Designing a minibinder against antibiotic biosynthesis monooxygenase

The binder covers a surface where a helical stretch of the target lies beside strands, presenting a mix of nonpolar, polar and charged side chains. The target is an antibiotic biosynthesis monooxygenase from Alphaproteobacteria, and the binder is a helical protein of 91 residues.

Target sequence: MKLCIISEFTCDFNAYEAMIEGNRDQVMQFCSEMTLAKVSDHKCILVADVTDPAGLHAHMSTPEMRQWDEDNGCVDTVFLMEPAAA

Starting binder sequence: SEEERRRRRRELIRILREILRRMEERGEMTEEEKEAYYAAQNELLRMPPADVSEEEVFYQAFLGLGPSRGKLSPAQRELIYRFLDLLEKAD

The predicted pose of the binder on its target:
């Protein structure tokens, strides 16, 4: 399952990137690939190839992750992607 | 057993609908309601009905994270209700 997640947040991108890097080993248990791209100091795009959707959902919905999102004003817009036809 | 799984899915759908209805009345969820909401979504992801893809359940679970990640729009709520109807019909 290929996801594109557009995130906006009140913290700066360095703080968001540090959170992603701190969780990379855990997230990569549920994904085969994950790429983070900076859009601005308060906006980024995350592309991931999710192999275990239930595991990723459980990881992202922990009280700790929810608190982080609330503290940093994080709002996500999620897209499911299909490869372009050849 | 398959009958036990079907019964549990119906119970989870009922729990999700009740929490959403309360949120619409109050404008927010309590911390206990958030825990129950996300636990129910996660259980559905591990036990989807036949003929409903994991992608559809996962997409809907991401929309359901909206209350903790920002405001849930009327359009997003309508999509969640339509999805719960789909799950119920699939059983």
């Amino acid at each position: 399952m290929k996801l594109c997640i557009i995130s906006e947040f009140t913290c700066d991108f360095n703080a968001y990137e540090a959170m992603i890097e701190g969780n990379r080993d855990q997230v990569m248990q549920f994904c085969s690939e994950m790429t983070l791209a900076k859009v601005s100091d308060h906006k980024c795009i995350l592309v991931a190839d999710v192999t275990d959707p239930a595991g990723l959902h459980a990881h992202m919905s922990t009280p700790e992750m929810r608190q982080w999102d609330e503290d940093n004003g994080c709002v996500d817009t999620v897209f499911l992607m299909e490869p372009a036809a050849a | 057993s398959e009958e036990e799984r079907r019964r549990r899915r119906r119970e989870l759908i009922r729990i999700l609908r009740e929490i959403l209805r309360r949120m619409e009345e109050r404008g927010e969820m309590t911390e206990e309601e958030k825990e129950a909401y996300y636990a129910a979504q996660n259980e559905l992801l591990r036990m989807p009905p036949a003929d409903v893809s994991e992608e559809e359940v996962f997409y809907q679970a991401f929309l359901g994270l909206g209350p903790s990640r920002g405001k849930l729009s009327p359009a997003q709520r309508e999509l969640i209700y339509r999805f719960l109807d789909l799950l119920e019909k699939a059983d």

All structures and binding outcomes described here are computed predictions, not laboratory measurements. Each step mutates the current lead, meaning the best binder so far, and is compared with it. Mutations carry forward only when a step yields a new lead.

1. Q: What happens with Y to L at position 38 and L to F at position 45? A: The pair is computed to be unfavorable. In the current lead, binder Y38 rests against target S61 and R66, and binder L45 against target A54 and H57. The variant cannot be placed reliably, so its contacts are unknown.

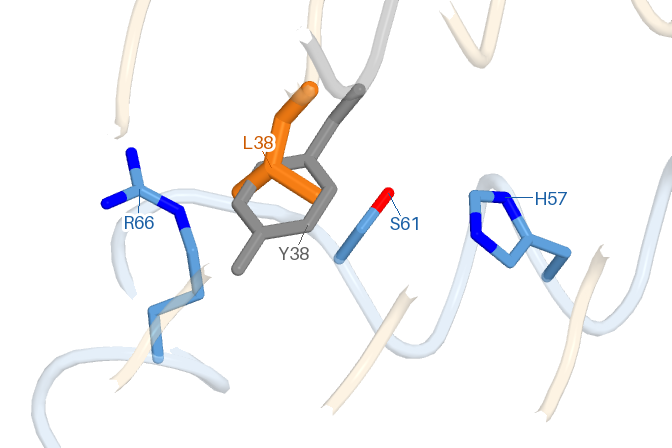
Y to L at position 38, with the old side chain gray, the new one orange, and target H57, S61 and R66 blue. Each close-up shows one of several predicted models, with close polar atoms joined by dashes; only those that persist from model to model count as bonds in the text.

2. Q: How does R to M at position 46 fare? A: The calculation disfavors it. Binder R46 lies against target A54, while the methionine variant has no dependable binding geometry. Arginine's charge or reach may matter beyond simple packing.

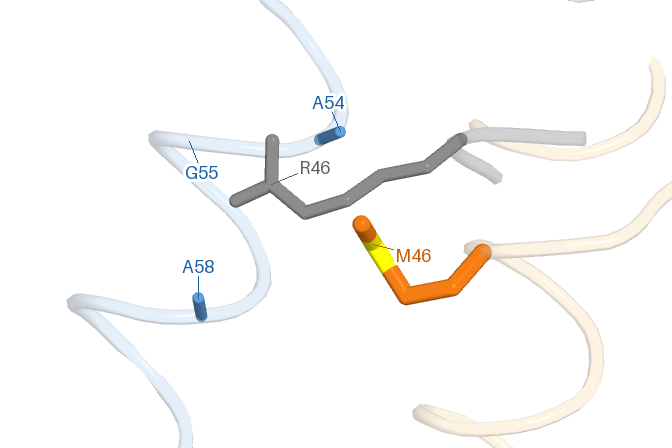
R to M at position 46, with target A54, G55 and A58.

3. Q: What about E to N at position 55 with S to G at position 68? A: This is computed to be unfavorable. Binder E55 contacts target M1, and binder S68 grazes target R66, D69 and E70. The mutations remove a charge and may loosen a loop, but the resulting complex is too uncertain to interpret.

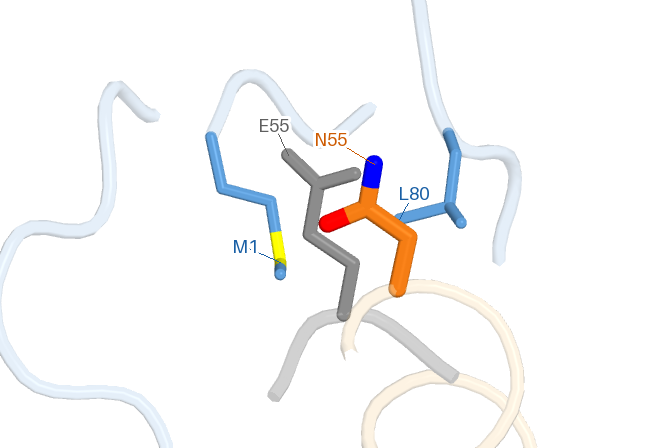
E to N at position 55, with target M1 and L80.

4. Q: What follows from Y to I at position 38 and L to A at position 45? A: The pair is disfavored by the calculation. Smaller side chains replace those covering target S61, R66, A54 and H57, and no trustworthy placement emerges. As in step 1, one or both original shapes seem to matter.

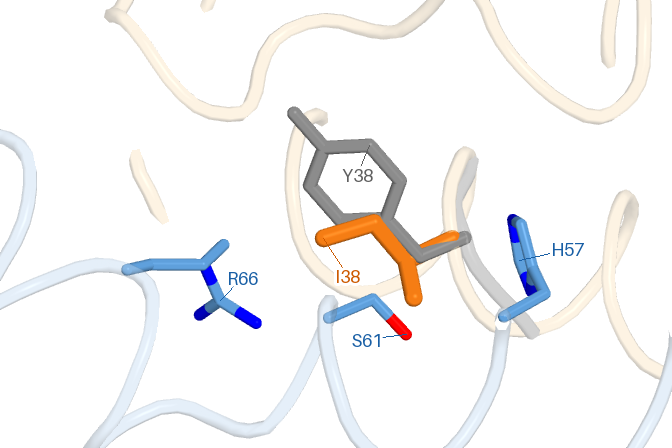
Y to I at position 38, overlaid on the earlier design's pose, with target H57, S61 and R66.

5. Q: What does Q to L at position 41 do? A: It is computed to be about neutral, so glutamine stays. Binder Q41 hydrogen-bonds to target H57, whereas leucine packs against it, perhaps an even trade. Binder N42 also exchanges a hydrogen bond to the target A54 backbone for one to target S61.

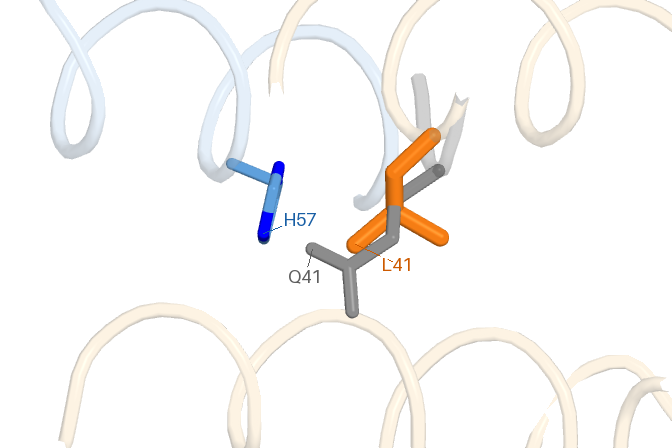
Q to L at position 41, with target H57.

6. Q: How do R to G at position 46 and E to D at position 55 fare? A: The calculation disfavors them. The residues touching target A54 and M1 both shorten, and the binding arrangement becomes uncertain. Glycine may also destabilize the binder's second helix.

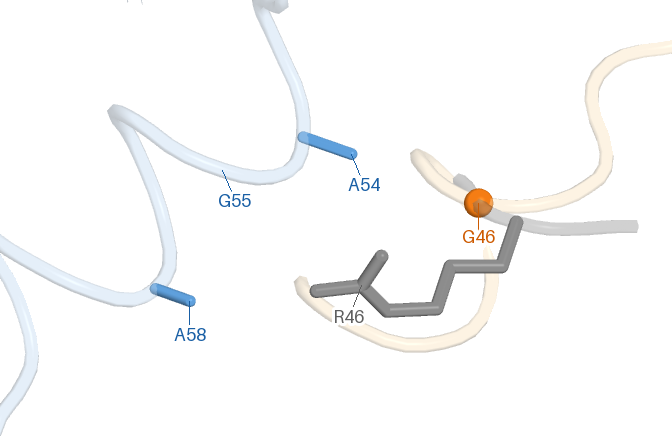
R to G at position 46, with target A54, G55 and A58.

7. Q: What about N to R at position 42 with R to K at position 46? A: This is computed to be unfavorable. Binder N42 hydrogen-bonds to target H57 and the backbone of target A54, a residue that binder R46 also touches. A long arginine may fit poorly at 42, though no reliable complex shows this.

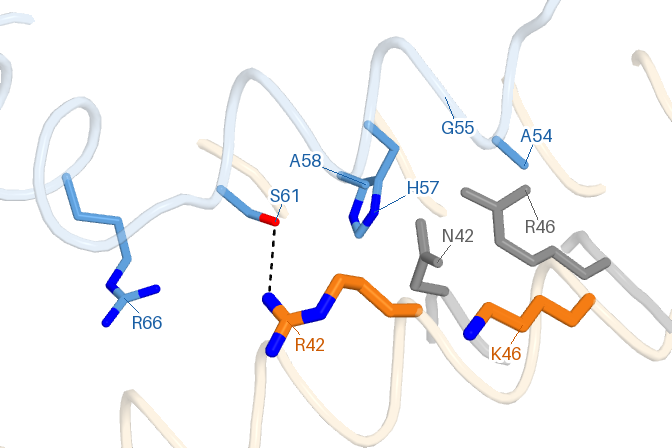
N to R at position 42 and R to K at position 46, with target A54, H57, A58 and S61.

8. Q: What happens with F to A at position 58 and L to A at position 79? A: The calculation favors the pair, which becomes the current lead. Binder A58 keeps phenylalanine's contacts with target M1 and P53 but gives up target L3 and L56. Binder position 79 makes no lasting contact either way. Elsewhere, binder Q41 gains packing with target H57 and binder E55 with target L80, binder N42 switches partners as in step 5, and binder F62 leaves target V78. Less bulk may let the helices settle differently, but neither mutation can be credited alone.

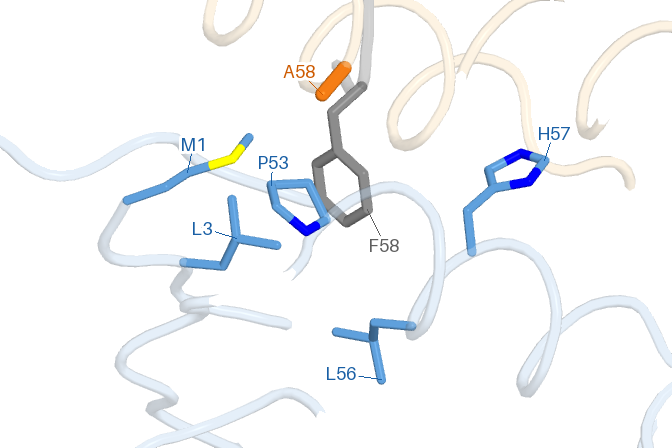
F to A at position 58, with target M1, L3, P53 and L56.

9. Q: What follows from L to S at position 45 and E to S at position 55? A: The result is computed to be strongly unfavorable. Binder L45 covers target A54 and H57, and binder E55 reaches target M1 and L80. Small polar serines probably cannot replace this packing, and the variant finds no convincing placement.

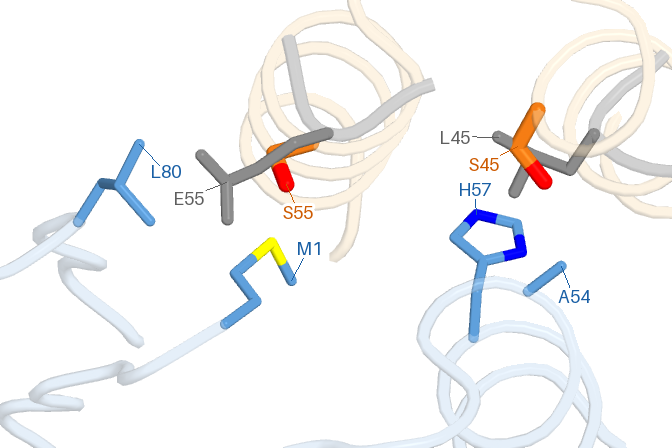
L to S at position 45 and E to S at position 55, with target M1, A54, H57 and L80.

10. Q: How do N to T at position 42 and L to M at position 65 fare? A: They are computed to be favorable and join the current lead. Binder T42 still hydrogen-bonds to target H57 and touches target A58, but drops the bond to target S61. Binder M65, like leucine, meets target H57, M60 and S61, while binder F62 loses target M1. These contacts do not explain the gain.

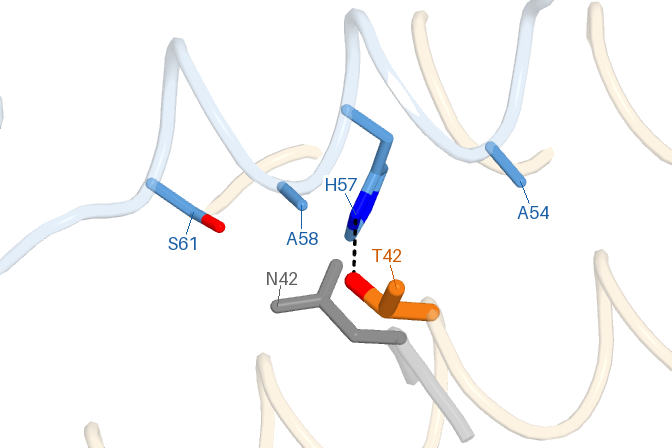
N to T at position 42, with target H57, A58 and S61.

11. Q: What about K to R at position 34 with T to S at position 42? A: The calculation disfavors the pair. Binder K34 only brushes target R66; arginine forms a salt bridge with target E70 but sits near R66's like charge. Binder S42 keeps the bond to target H57 yet, lacking threonine's methyl group, loses target A58. Repulsion or lost packing could be responsible.

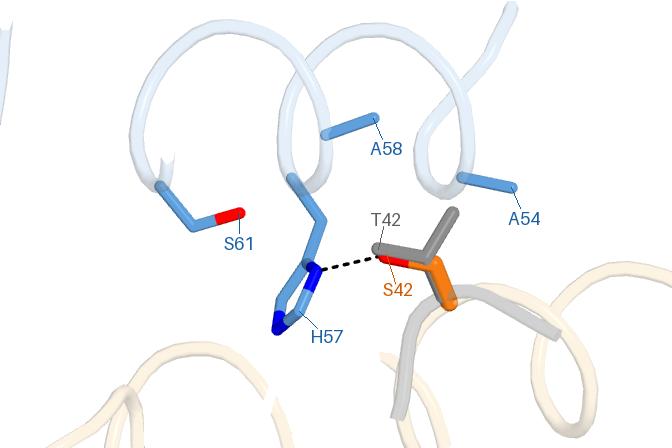
T to S at position 42, with target H57 and A58.

12. Q: What happens with Y to L at position 59 and S to Y at position 68? A: This is strongly disfavored by the calculation. Binder Y59 spans target V78, F79 and L80, whereas leucine reaches only L80. Binder position 68 just skims target E70 in both designs, so reduced strand coverage is the likelier cause.

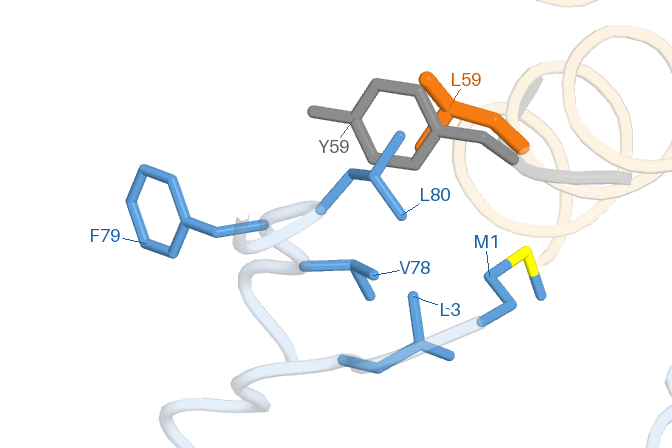
Y to L at position 59, with target V78, F79 and L80.

13. Q: What does K to I at position 34 do? A: It is computed to be favorable and enters the current lead. Isoleucine packs against target R66, which lysine hardly reaches, and binder R69 gains packing and a salt bridge with target E70. An uncharged side chain plausibly suits the hydrocarbon stem of R66 without repelling its tip.

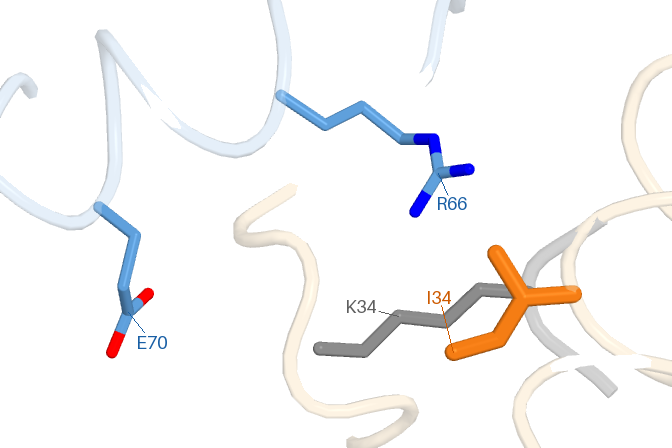
K to I at position 34, with target R66 and E70.

14. Q: What follows from I to W at position 34 and A to Q at position 61? A: The calculation strongly disfavors them. Binder I34 rests on target R66, and binder A61 lightly touches target H57. Both replacements are larger and may crowd the interface, although the variant's geometry is unresolved.

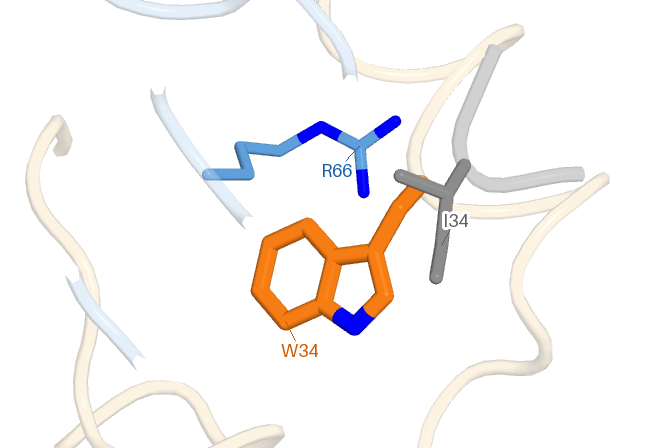
I to W at position 34, with target R66.

15. Q: How do E to F at position 55 and R to I at position 69 fare? A: They are computed to be unfavorable. Binder F55 still touches target M1 and removes a like charge near target E82, but binder I69 loses arginine's packing and salt bridge with target E70. New contacts, including a salt bridge from binder K71 to target E70, apparently do not compensate.

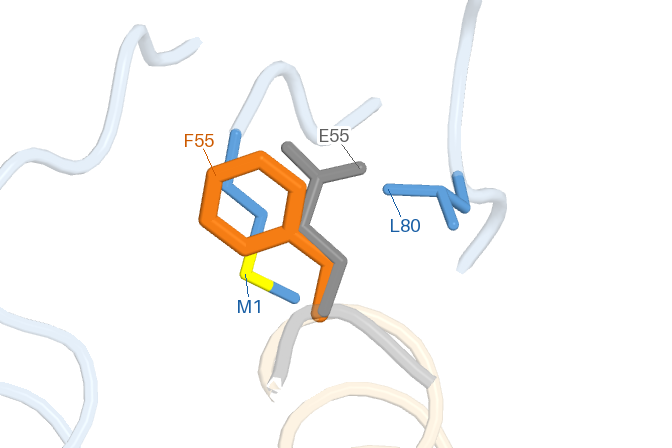
E to F at position 55, with target M1 and L80.

16. Q: What about A to W at position 58 with Y to I at position 59? A: This is computed to be strongly unfavorable. Binder A58 sits against target M1 and P53, while binder Y59 lines target V78 to L80 and hydrogen-bonds to the V78 backbone. Crowding at 58 and loss of the ring at 59 are plausible causes, with no dependable complex to distinguish them.

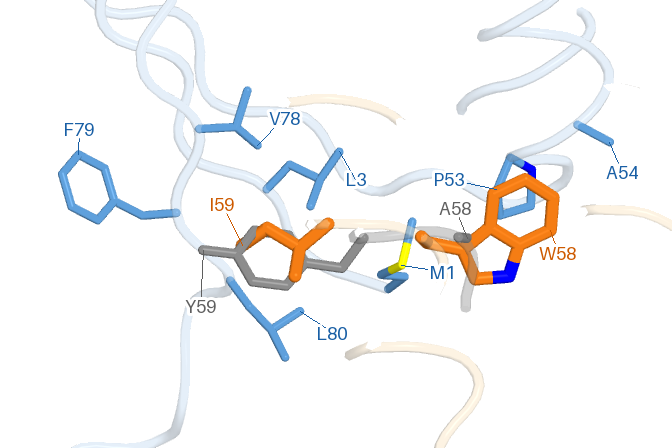
A to W at position 58 and Y to I at position 59, with target M1, P53, V78, F79 and L80.

17. Q: What does F to D at position 62 do? A: The calculation strongly disfavors it. Binder F62 nestles among target L3, P53, L56, H57 and M60, and the aspartate variant cannot be positioned with confidence. This largely nonpolar pocket probably resists a short, charged side chain.

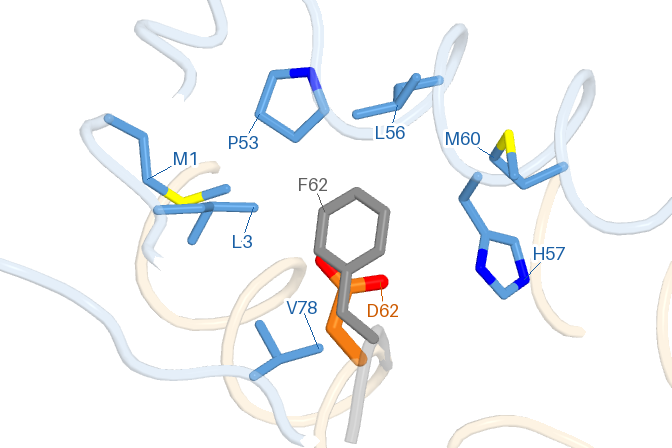
F to D at position 62, with target L3, P53, L56, H57 and M60.

18. Q: What happens with E to N at position 55 and Y to F at position 59? A: The computed effect is roughly neutral, and the current lead stays. Binder N55 retains target M1. Binder F59 loses the backbone hydrogen bond but still covers target V78, F79 and L80. Alongside steps 12 and 16, this suggests that the ring matters more than its hydroxyl.

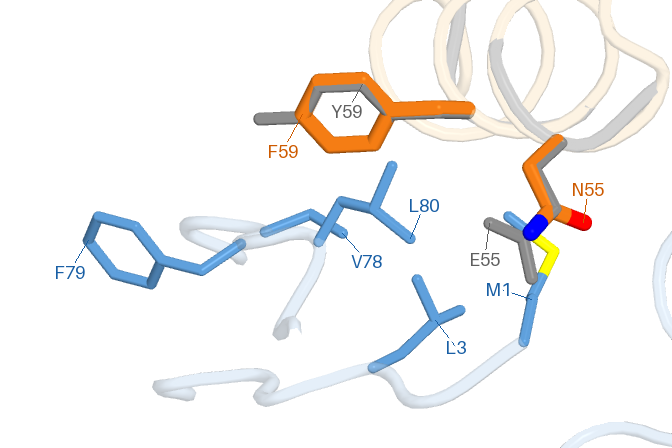
E to N at position 55 and Y to F at position 59, with target M1, V78, F79 and L80.

19. Q: How do D to G at position 51 and S to D at position 53 fare? A: The calculation favors them, and both are kept. Neither loop position touches the target steadily, before or after. Binder E55 gains packing with target L80, and binder S68 replaces binder R69 in packing against target E70. The benefit may be indirect, through loop shape.

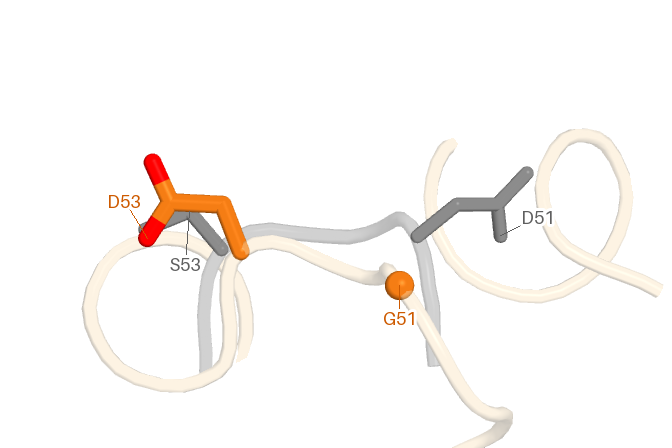
D to G at position 51 and S to D at position 53, with no target residue near enough to draw.

The best design overall comes from step 19 and also carries the mutations of steps 8, 10 and 13. It is computed to be far more favorable than the start, with a confidently predicted interface.

Final binder sequence: SEEERRRRRRELIRILREILRRMEERGEMTEEEIEAYYAAQTELLRMPPAGVDEEEVAYQAFLGMGPSRGKLSPAQREAIYRFLDLLEKAD

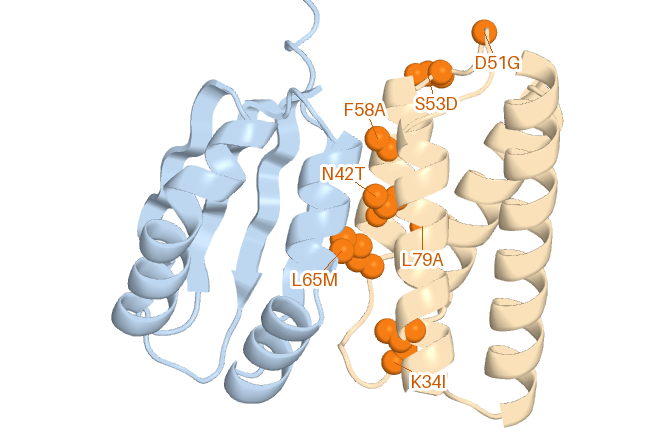
The final complex, with the target pale blue, the binder pale orange, and side chains that differ from the start as orange spheres.

For this target, the predictions favor aromatic side chains on the binder's third helix: phenylalanine at 62 in the pocket around target L3, L56 and M60, and tyrosine or phenylalanine at 59 along target V78 to L80. Nearby, the best binder has a small alanine at 58 and a nonpolar methionine at 65, each introduced with another mutation.

On the binder's second helix, they favor Y38 and L45 for packing, T42 for hydrogen bonding to target H57 while touching target A58, and glutamine or leucine at 41. Target R66 appears best served by a medium-sized nonpolar residue at binder position 34, with salt bridges from binder E31 and E35.

The predictions argue against aspartate at binder position 62 and methionine in place of R46. Paired mutations suggest, less directly, avoiding tryptophan at 34 or 58, aliphatic replacements at 38 or 59, and small residues at 45.